# Redesigning a minibinder for a head-tail connector protein

The target is a head-tail connector protein from Negativicutes.

Target sequence: MKVSELTAEFLQEYVRADGSAATMLKPMLAAAVTYVTSYTGLTDAQLDDYEDITLAVMALVADLYDVRQFTVQSAEVNPTVRSILDQHSYTGLEGGPDYAQKANR

Starting binder sequence: SKKAEKKEKKELLLMKLRVAIAFLRVMANEVEEAEEEDWEEEIGVSESDLKDFFENAHAYFKKKLGKDAPKEIDELEEAWKELMKKIKKKKAQ

A model of the two together, with the target as the first chain:
Amino acid sequence: MKVSELTAEFLQEYVRADGSAATMLKPMLAAAVTYVTSYTGLTDAQLDDYEDITLAVMALVADLYDVRQFTVQSAEVNPTVRSILDQHSYTGLEGGPDYAQKANR
Amino acid sequence: SKKAEKKEKKELLLMKLRVAIAFLRVMANEVEEAEEEDWEEEIGVSESDLKDFFENAHAYFKKKLGKDAPKEIDELEEAWKELMKKIKKKKAQ
Repeated sequence: MKVSELTAEFLQEYVRADGSAATMLKPMLAAAVTYVTSYTGLTDAQLDDYEDITLAVMALVADLYDVRQFTVQSAEVNPTVRSILDQHSYTGLEGGPDYAQKANR
Repeated sequence: SKKAEKKEKKELLLMKLRVAIAFLRVMANEVEEAEEEDWEEEIGVSESDLKDFFENAHAYFKKKLGKDAPKEIDELEEAWKELMKKIKKKKAQ
């Protein structure tokens, strides 16, 4: 499944959101995509080449959704997401995730 | 190995915080670019939803990372202030 095939309706089923909270899933998807492109240096179009990137994007949406709910879980991070993003990153050894959106990738 | 696990847990929590910051920045851009005075209908997200998100994120991440990542907590607060600035501009018409 490609990142470009993700929809709010699919993500609603994935995170088991009821109708009132689901309106935020579309902008949460956009934020997850923006974060992943910044982290890896891949373009939006290139994300569709890798099915494991799609899994990372979905997990980040679930993380954002859980932040909204706060009362649902302890908010532990899935280390698989970091592993996937690191495998696709252009970066050398910078000591962790790149949270500054650098232009010179 | 307990020391390494705590460091990795902190770094993974920082990833969640950075994604939350990215969300607020995306929302600020969408509010700014909205053509209508009722940007909430255009975007599909209410000011109340955004406030709930920020308050939950701020409380959670400040508790978990407040002493360990004060710069990123400041970034979350600044992203919220920028979003509120865009929202206020729409209300002022």

Nothing here is measured at the bench: all structures and effects on binding are computed.

## Step 1: M15W

M15, on the binder's first helix, lies against target Y35, Y39 and R82. Replacing it with tryptophan is strongly disfavored by the calculation, so the starting design stands. W15 reaches target N78 but leaves Y39, and the whole binder shifts, breaking the salt bridge between its E11 and target R82. A rigid indole probably cannot fit where the flexible methionine does.

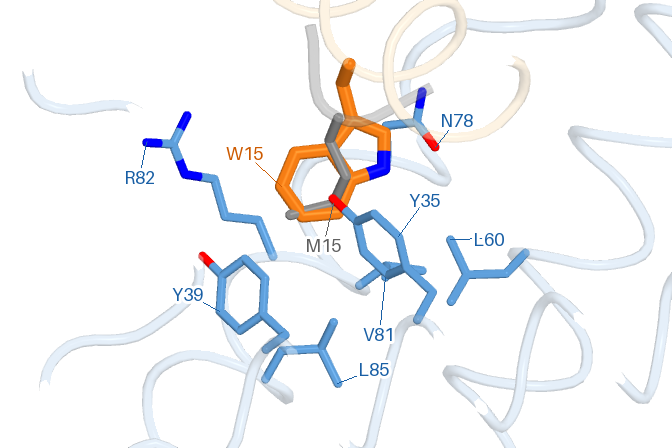
M15W, with the old side chain in gray, the new one in orange and target residues, including Y35, Y39 and R82, in blue. Only one of the repeated predictions is pictured each time, with dashes for its possible hydrogen bonds; the description keeps to bonds found in a majority of the models.

## Step 2: A22V

Farther along helix 1, binder A22 only grazes target A31. Valine here is predicted to be helpful and is carried forward. V22 rests against both A31 and T34 of the target, suggesting that alanine leaves room that a larger side chain can usefully fill.

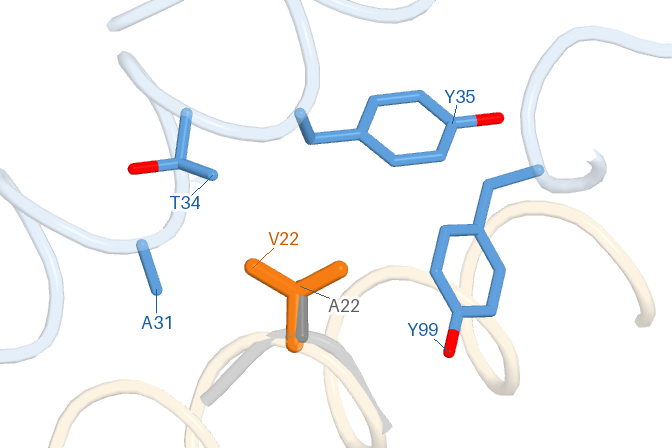
A22V beside target A31, T34 and Y35.

## Step 3: V45I+Y60K+K64L

Binder V45, in a loop, touches target M24. On binder helix 3, Y60 meets target F70, while K64 has no lasting partner. The calculation favors the combination, and all three replacements join A22V in the best design so far.

I45 spreads across target T23, M24 and P27, whereas binder K60 only skims the surface and binder L64 makes no consistent contact. Elsewhere, binder M15 gains target L60, and binder K16 hydrogen-bonds to the backbone of target E76. Fuller packing by the loop is a plausible reason, though the three contributions cannot be separated.

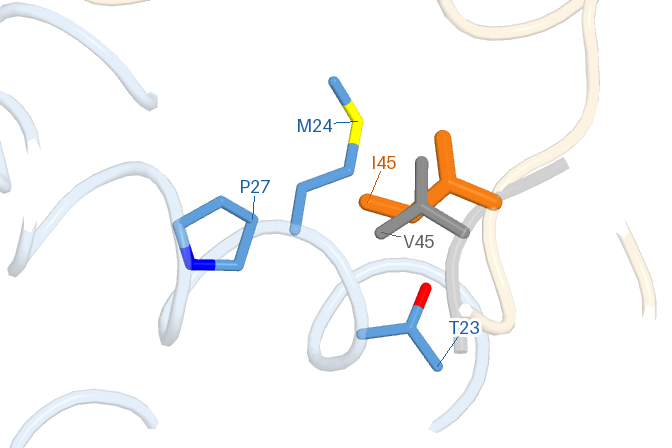
V45I with target T23, M24 and P27.

## Step 4: K16H+V19A+F23Y

Binder K16 forms a salt bridge with target D63, besides its bond to E76. Binder V19 sits against target Y35, L60 and L64, and binder F23 among target M24, P27, M28, A31 and L64. Changing all three is predicted to be very harmful, and the set is dropped.

H16 hydrogen-bonds to target D63 without the salt bridge, A19 retains only target L64, and Y23 loses target M24. Thinner hydrophobic packing along helix 1 may explain much of the cost.

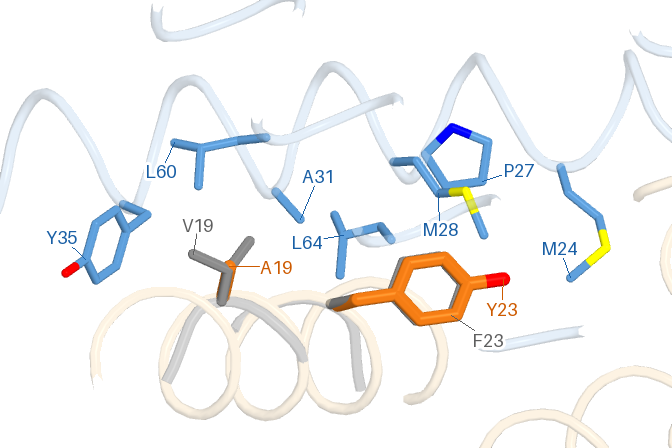
F23Y+V19A among target M24, M28, Y35, L60 and L64.

## Step 5: V19K+F23M+K60F

Binder V19 and F23 share target L64 and cover the nonpolar surface around it, while binder K60 brushes target D66, V67, Q69 and F70. This set is heavily disfavored by the calculation and is discarded. No reliable placement of the binder emerges, so there are no new contacts to read. Burying a lysine charge at position 19 would be costly on general grounds, but that is only a suspicion.

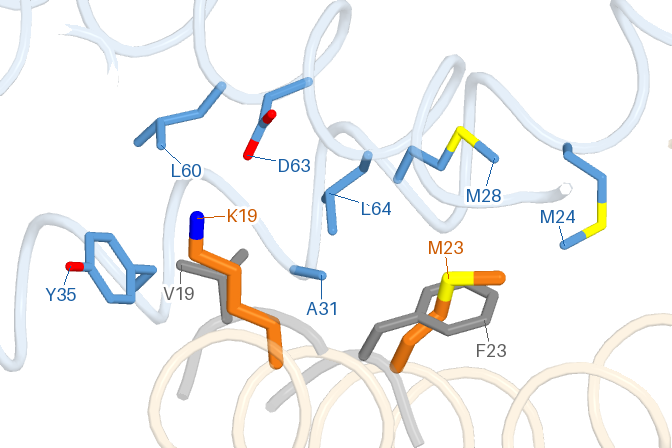
F23M+V19K with target M28, Y35, L60, D63 and L64.

## Step 6: I45L+F61Y+E72K

Binder I45 covers target T23, M24 and P27, and binder F61 leans on target V67. E72, on binder helix 4, has no regular partner. The calculation strongly disfavors these replacements, and none is kept.

L45 loses target T23, and Y61 only brushes target D63 and V67. Helix 1 also sheds some packing, although binder D49 gains a salt bridge to target R68. Even conservative changes of shape may loosen the fit across the interface.

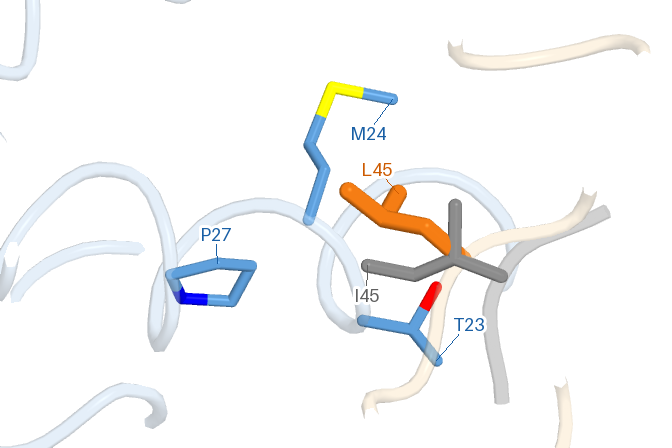
I45L next to target T23, M24 and P27.

## Step 7: E30R+I45V+F53V

Binder E30 grazes target P27, binder I45 spans target T23, M24 and P27, and binder F53 nestles among target M24, M28, L64 and V67. The trio is predicted to be harmful and is set aside.

V45 holds only target M24. V53 touches target M24 and R68 but gives up M28, L64 and V67, and R30 adds little. Shrinking two hydrophobic side chains probably leaves this patch underfilled.

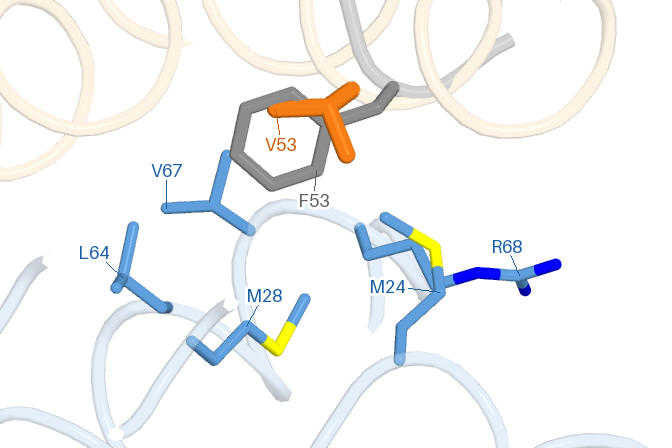
F53V among target M24, M28, L64, V67 and R68.

## Step 8: L12N+V19T+E30L

Binder L12 lies along target V77, N78, P79 and R82. Binder V19 meets target Y35, L60 and L64, and binder E30 is just within reach of target P27. The predicted effect is very harmful, so the best design so far stays.

N12 makes only glancing contact with target V77 and P79, T19 loses target Y35, and L30 remains peripheral. Lost packing at 12 and 19 is a likely cause, with neither singled out.

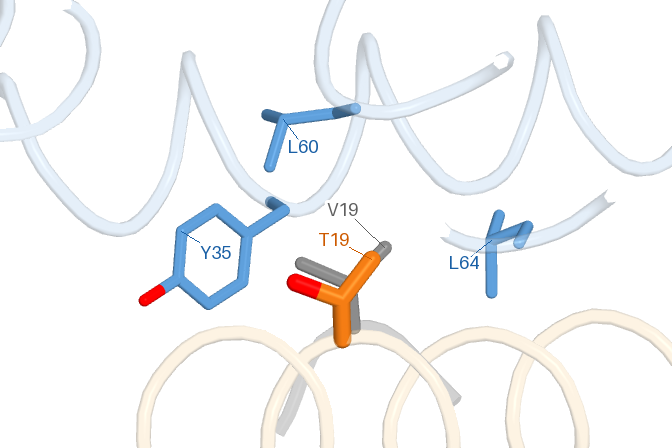
V19T facing target Y35, L60 and L64.

## Step 9: F23W+N56F+A57I

Binder F23 occupies the patch around target M28 and A31. On binder helix 3, N56 hydrogen-bonds to the backbone of target R68, and A57 lightly touches target V67. These replacements are strongly disfavored by the calculation and are not retained. The modelled complex is too uncertain to interpret. Three larger side chains could crowd the interface, and a phenylalanine side chain cannot supply asparagine's hydrogen bond.

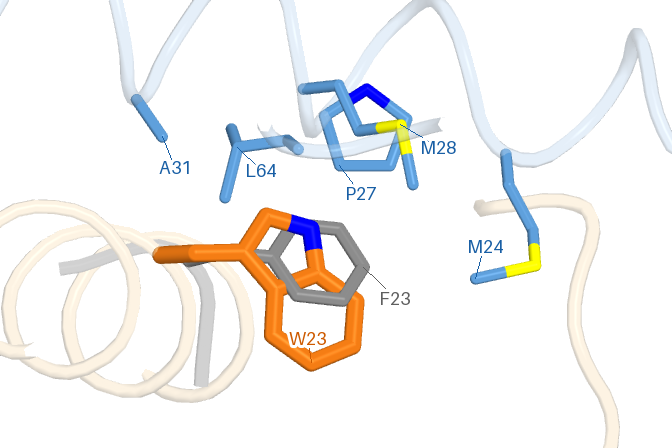
F23W with target M24, P27, M28, A31 and L64.

## Step 10: V22Y

Binder V22 rests on target A31 and T34. Tyrosine is predicted to be harmless but no better, so valine stays. Y22 keeps both partners, extends to target Y35 and S38, and hydrogen-bonds to S38. The extra reach may earn little because the new bond replaces bonds to water.

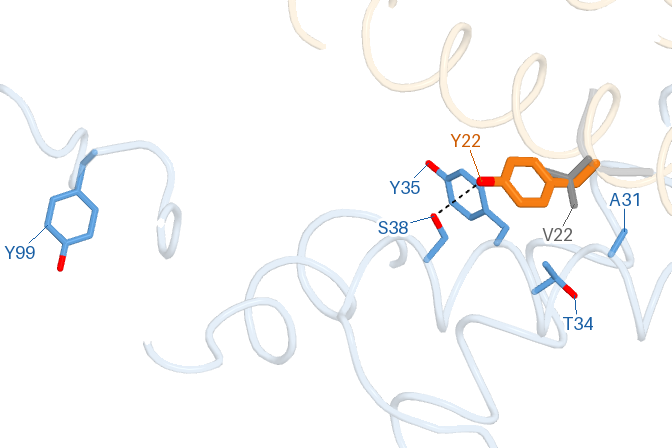
V22Y beside target A31, T34, Y35 and S38.

## Step 11: E8T+G44K+D49V

Binder E8 and D49 graze target P79 and M24, respectively, and the backbone of binder G44 hydrogen-bonds to target T23. The calculation is indifferent to this set, which is not adopted.

K44 preserves the backbone bond and adds packing on target T23, V49 settles against target M24, and T8 has no stable contact. Binder I45 meanwhile loses target P27, so small gains and losses may cancel.

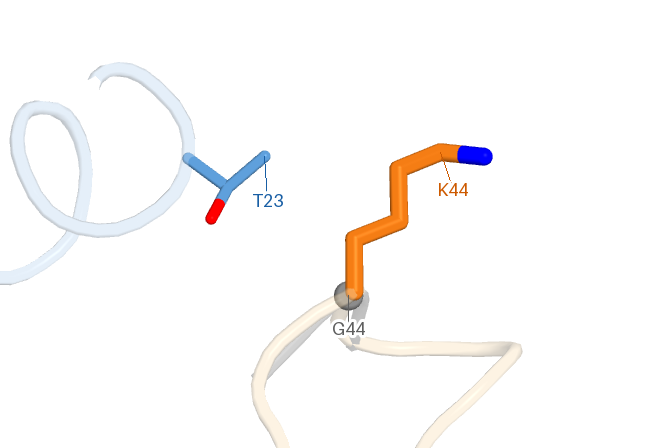
G44K next to target T23.

## Step 12: K16N

Binder K16 pairs with target D63 and bonds to the backbone of target E76. Asparagine is predicted to be neutral, and lysine is kept. N16 still lies against target D63 but makes neither polar interaction. Those bonds apparently contribute little net benefit, which makes the lost salt bridge a less likely explanation for step 4.

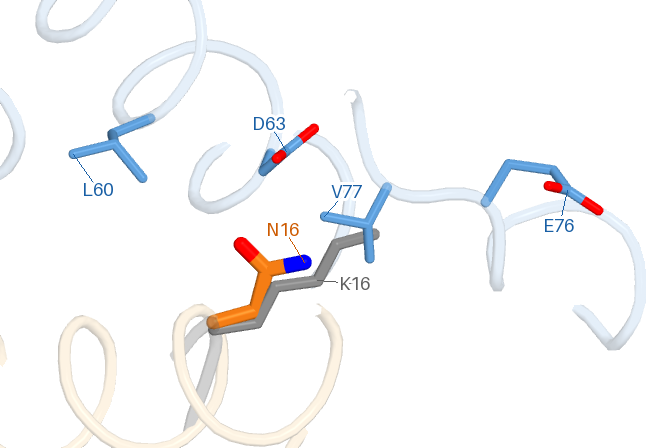
K16N with target D63, E76 and V77.

## Step 13: E11H

Binder E11 lies against target R82 and forms a salt bridge with it. Histidine is neither favored nor disfavored by the calculation and is not carried forward. H11 keeps the packing and hydrogen-bonds to the arginine, while binder E8 takes over the salt bridge, which may compensate for the change.

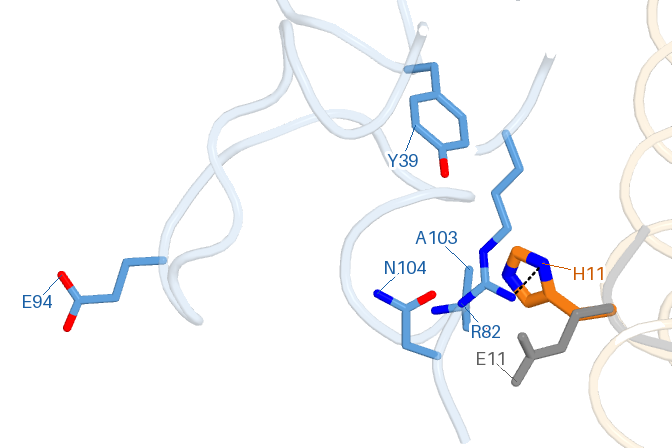
E11H near target Y39, R82 and E94.

## Step 14: E5L

E5, near the start of binder helix 1, has no persistent contact with the target. Leucine is predicted to make no real difference, and glutamate remains. L5 finds no partner either, so its hydrophobic surface presumably has nothing to offer the interface.

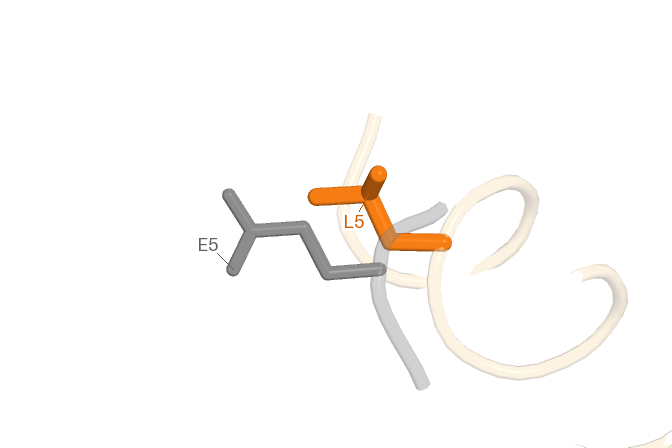
E5L, with no target residue close enough to draw.

## Step 15: F53W

Binder F53 contacts target M24, M28, L64 and V67. Tryptophan is predicted to be harmless, with no gain to displace phenylalanine. W53 keeps target M24, M28 and V67, adds R68, and hydrogen-bonds to the backbone of target L64. This site seems to accept either large aromatic side chain, as both cover much the same patch.

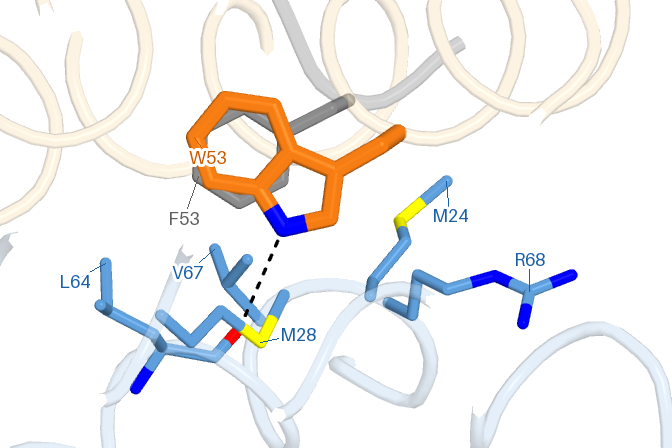
F53W among target M24, M28, L64, V67 and R68.

## Step 16: V22H

Binder V22, against target A31 and T34, now becomes histidine. The calculation shows no clear preference, and valine stays. H22 touches target A31, T34 and Y35, hydrogen-bonding to T34 and to the backbones of the other two, while binder M15 and F23 lose some packing. Covering target A31 and T34, as valine, tyrosine and histidine all do, appears to be what counts.

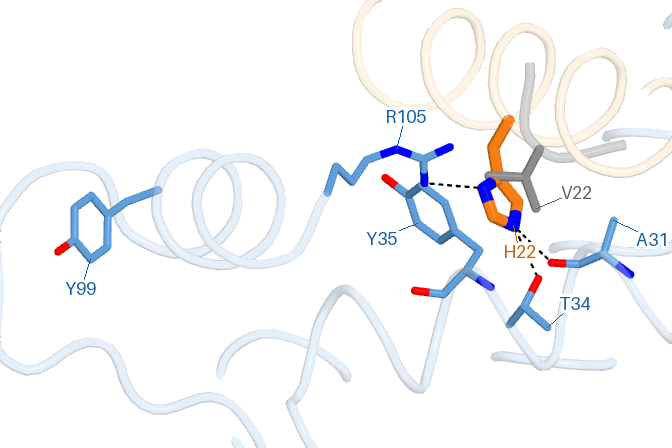
V22H beside target A31, T34 and Y35.

## Step 17: E11F+R25P+A57G

Binder E11 pairs with target R82, binder R25 has no regular partner, and binder A57 brushes target V67. Together the replacements are disfavored by the calculation and are left out.

F11 lies against target R82 and A103, and binder E8 again supplies the salt bridge. Contacts at the other two positions are unchanged, so the interface offers little explanation. Proline and glycine both tend to destabilize helices, and the cost may lie in the binder's own fold.

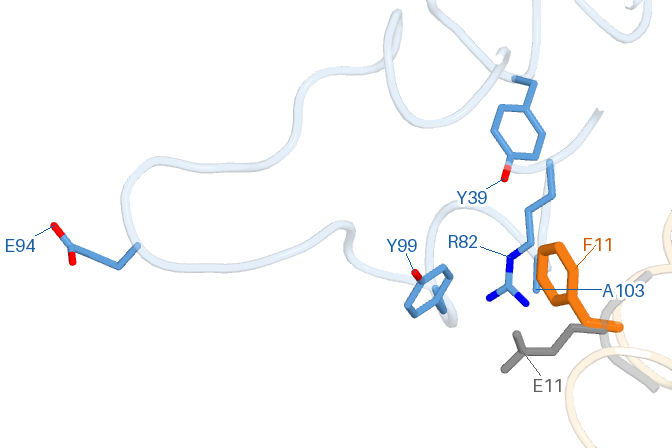
E11F near target Y39, R82 and A103.

## Step 18: L12E

Binder L12 sits against target V77, N78, P79 and R82. Glutamate is predicted to be neutral, so leucine is retained. E12 keeps all those partners and adds a salt bridge to target R82. Since the shorter asparagine of step 8 loses this packing, reach may matter more here than hydrophobicity.

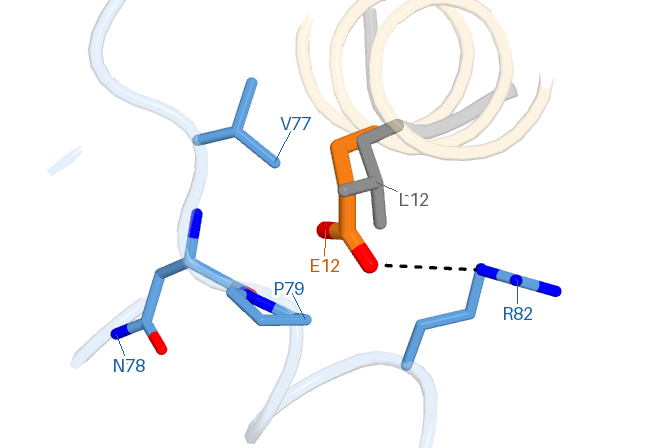
L12E against target V77, N78, P79 and R82.

## The final design and what the target wants

The best design overall carries A22V+V45I+Y60K+K64L, from steps 2 and 3. The calculation strongly favors it over the start and models its interface with confidence.

Final sequence: SKKAEKKEKKELLLMKLRVAIVFLRVMANEVEEAEEEDWEEEIGISESDLKDFFENAHAKFKKLLGKDAPKEIDELEEAWKELMKKIKKKKAQ

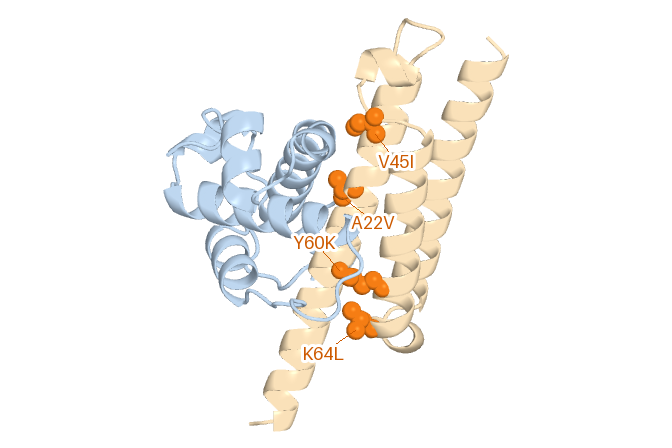
The final complex, with the target in pale blue, the binder in pale orange and the side chains that differ from the start as orange spheres.

The predictions favor a closely fitted hydrophobic face. On binder helix 1, flexible M15 and compact V19 cover the region of target Y35 and L60, while aromatic F23 fills the patch around target M28. Binder position 22 does better with something larger than alanine, and valine is enough. Isoleucine at loop position 45 and a large aromatic at 53 extend the face over target M24, with binder F61 on target V67. The preferences at 19, 23, 45 and 61, and against a small residue at 53, are inferred from combined replacements only.

The polar edge is more forgiving. Binder positions 11, 12 and 16 each accept a different side chain that stays in contact, and no single replacement that adds a hydrogen bond or salt bridge improves predicted binding.

The predictions argue against tryptophan at 15 and, less directly, against shrinking the central hydrophobic residues, putting charge among them, enlarging several at once, or placing proline and glycine in the helices.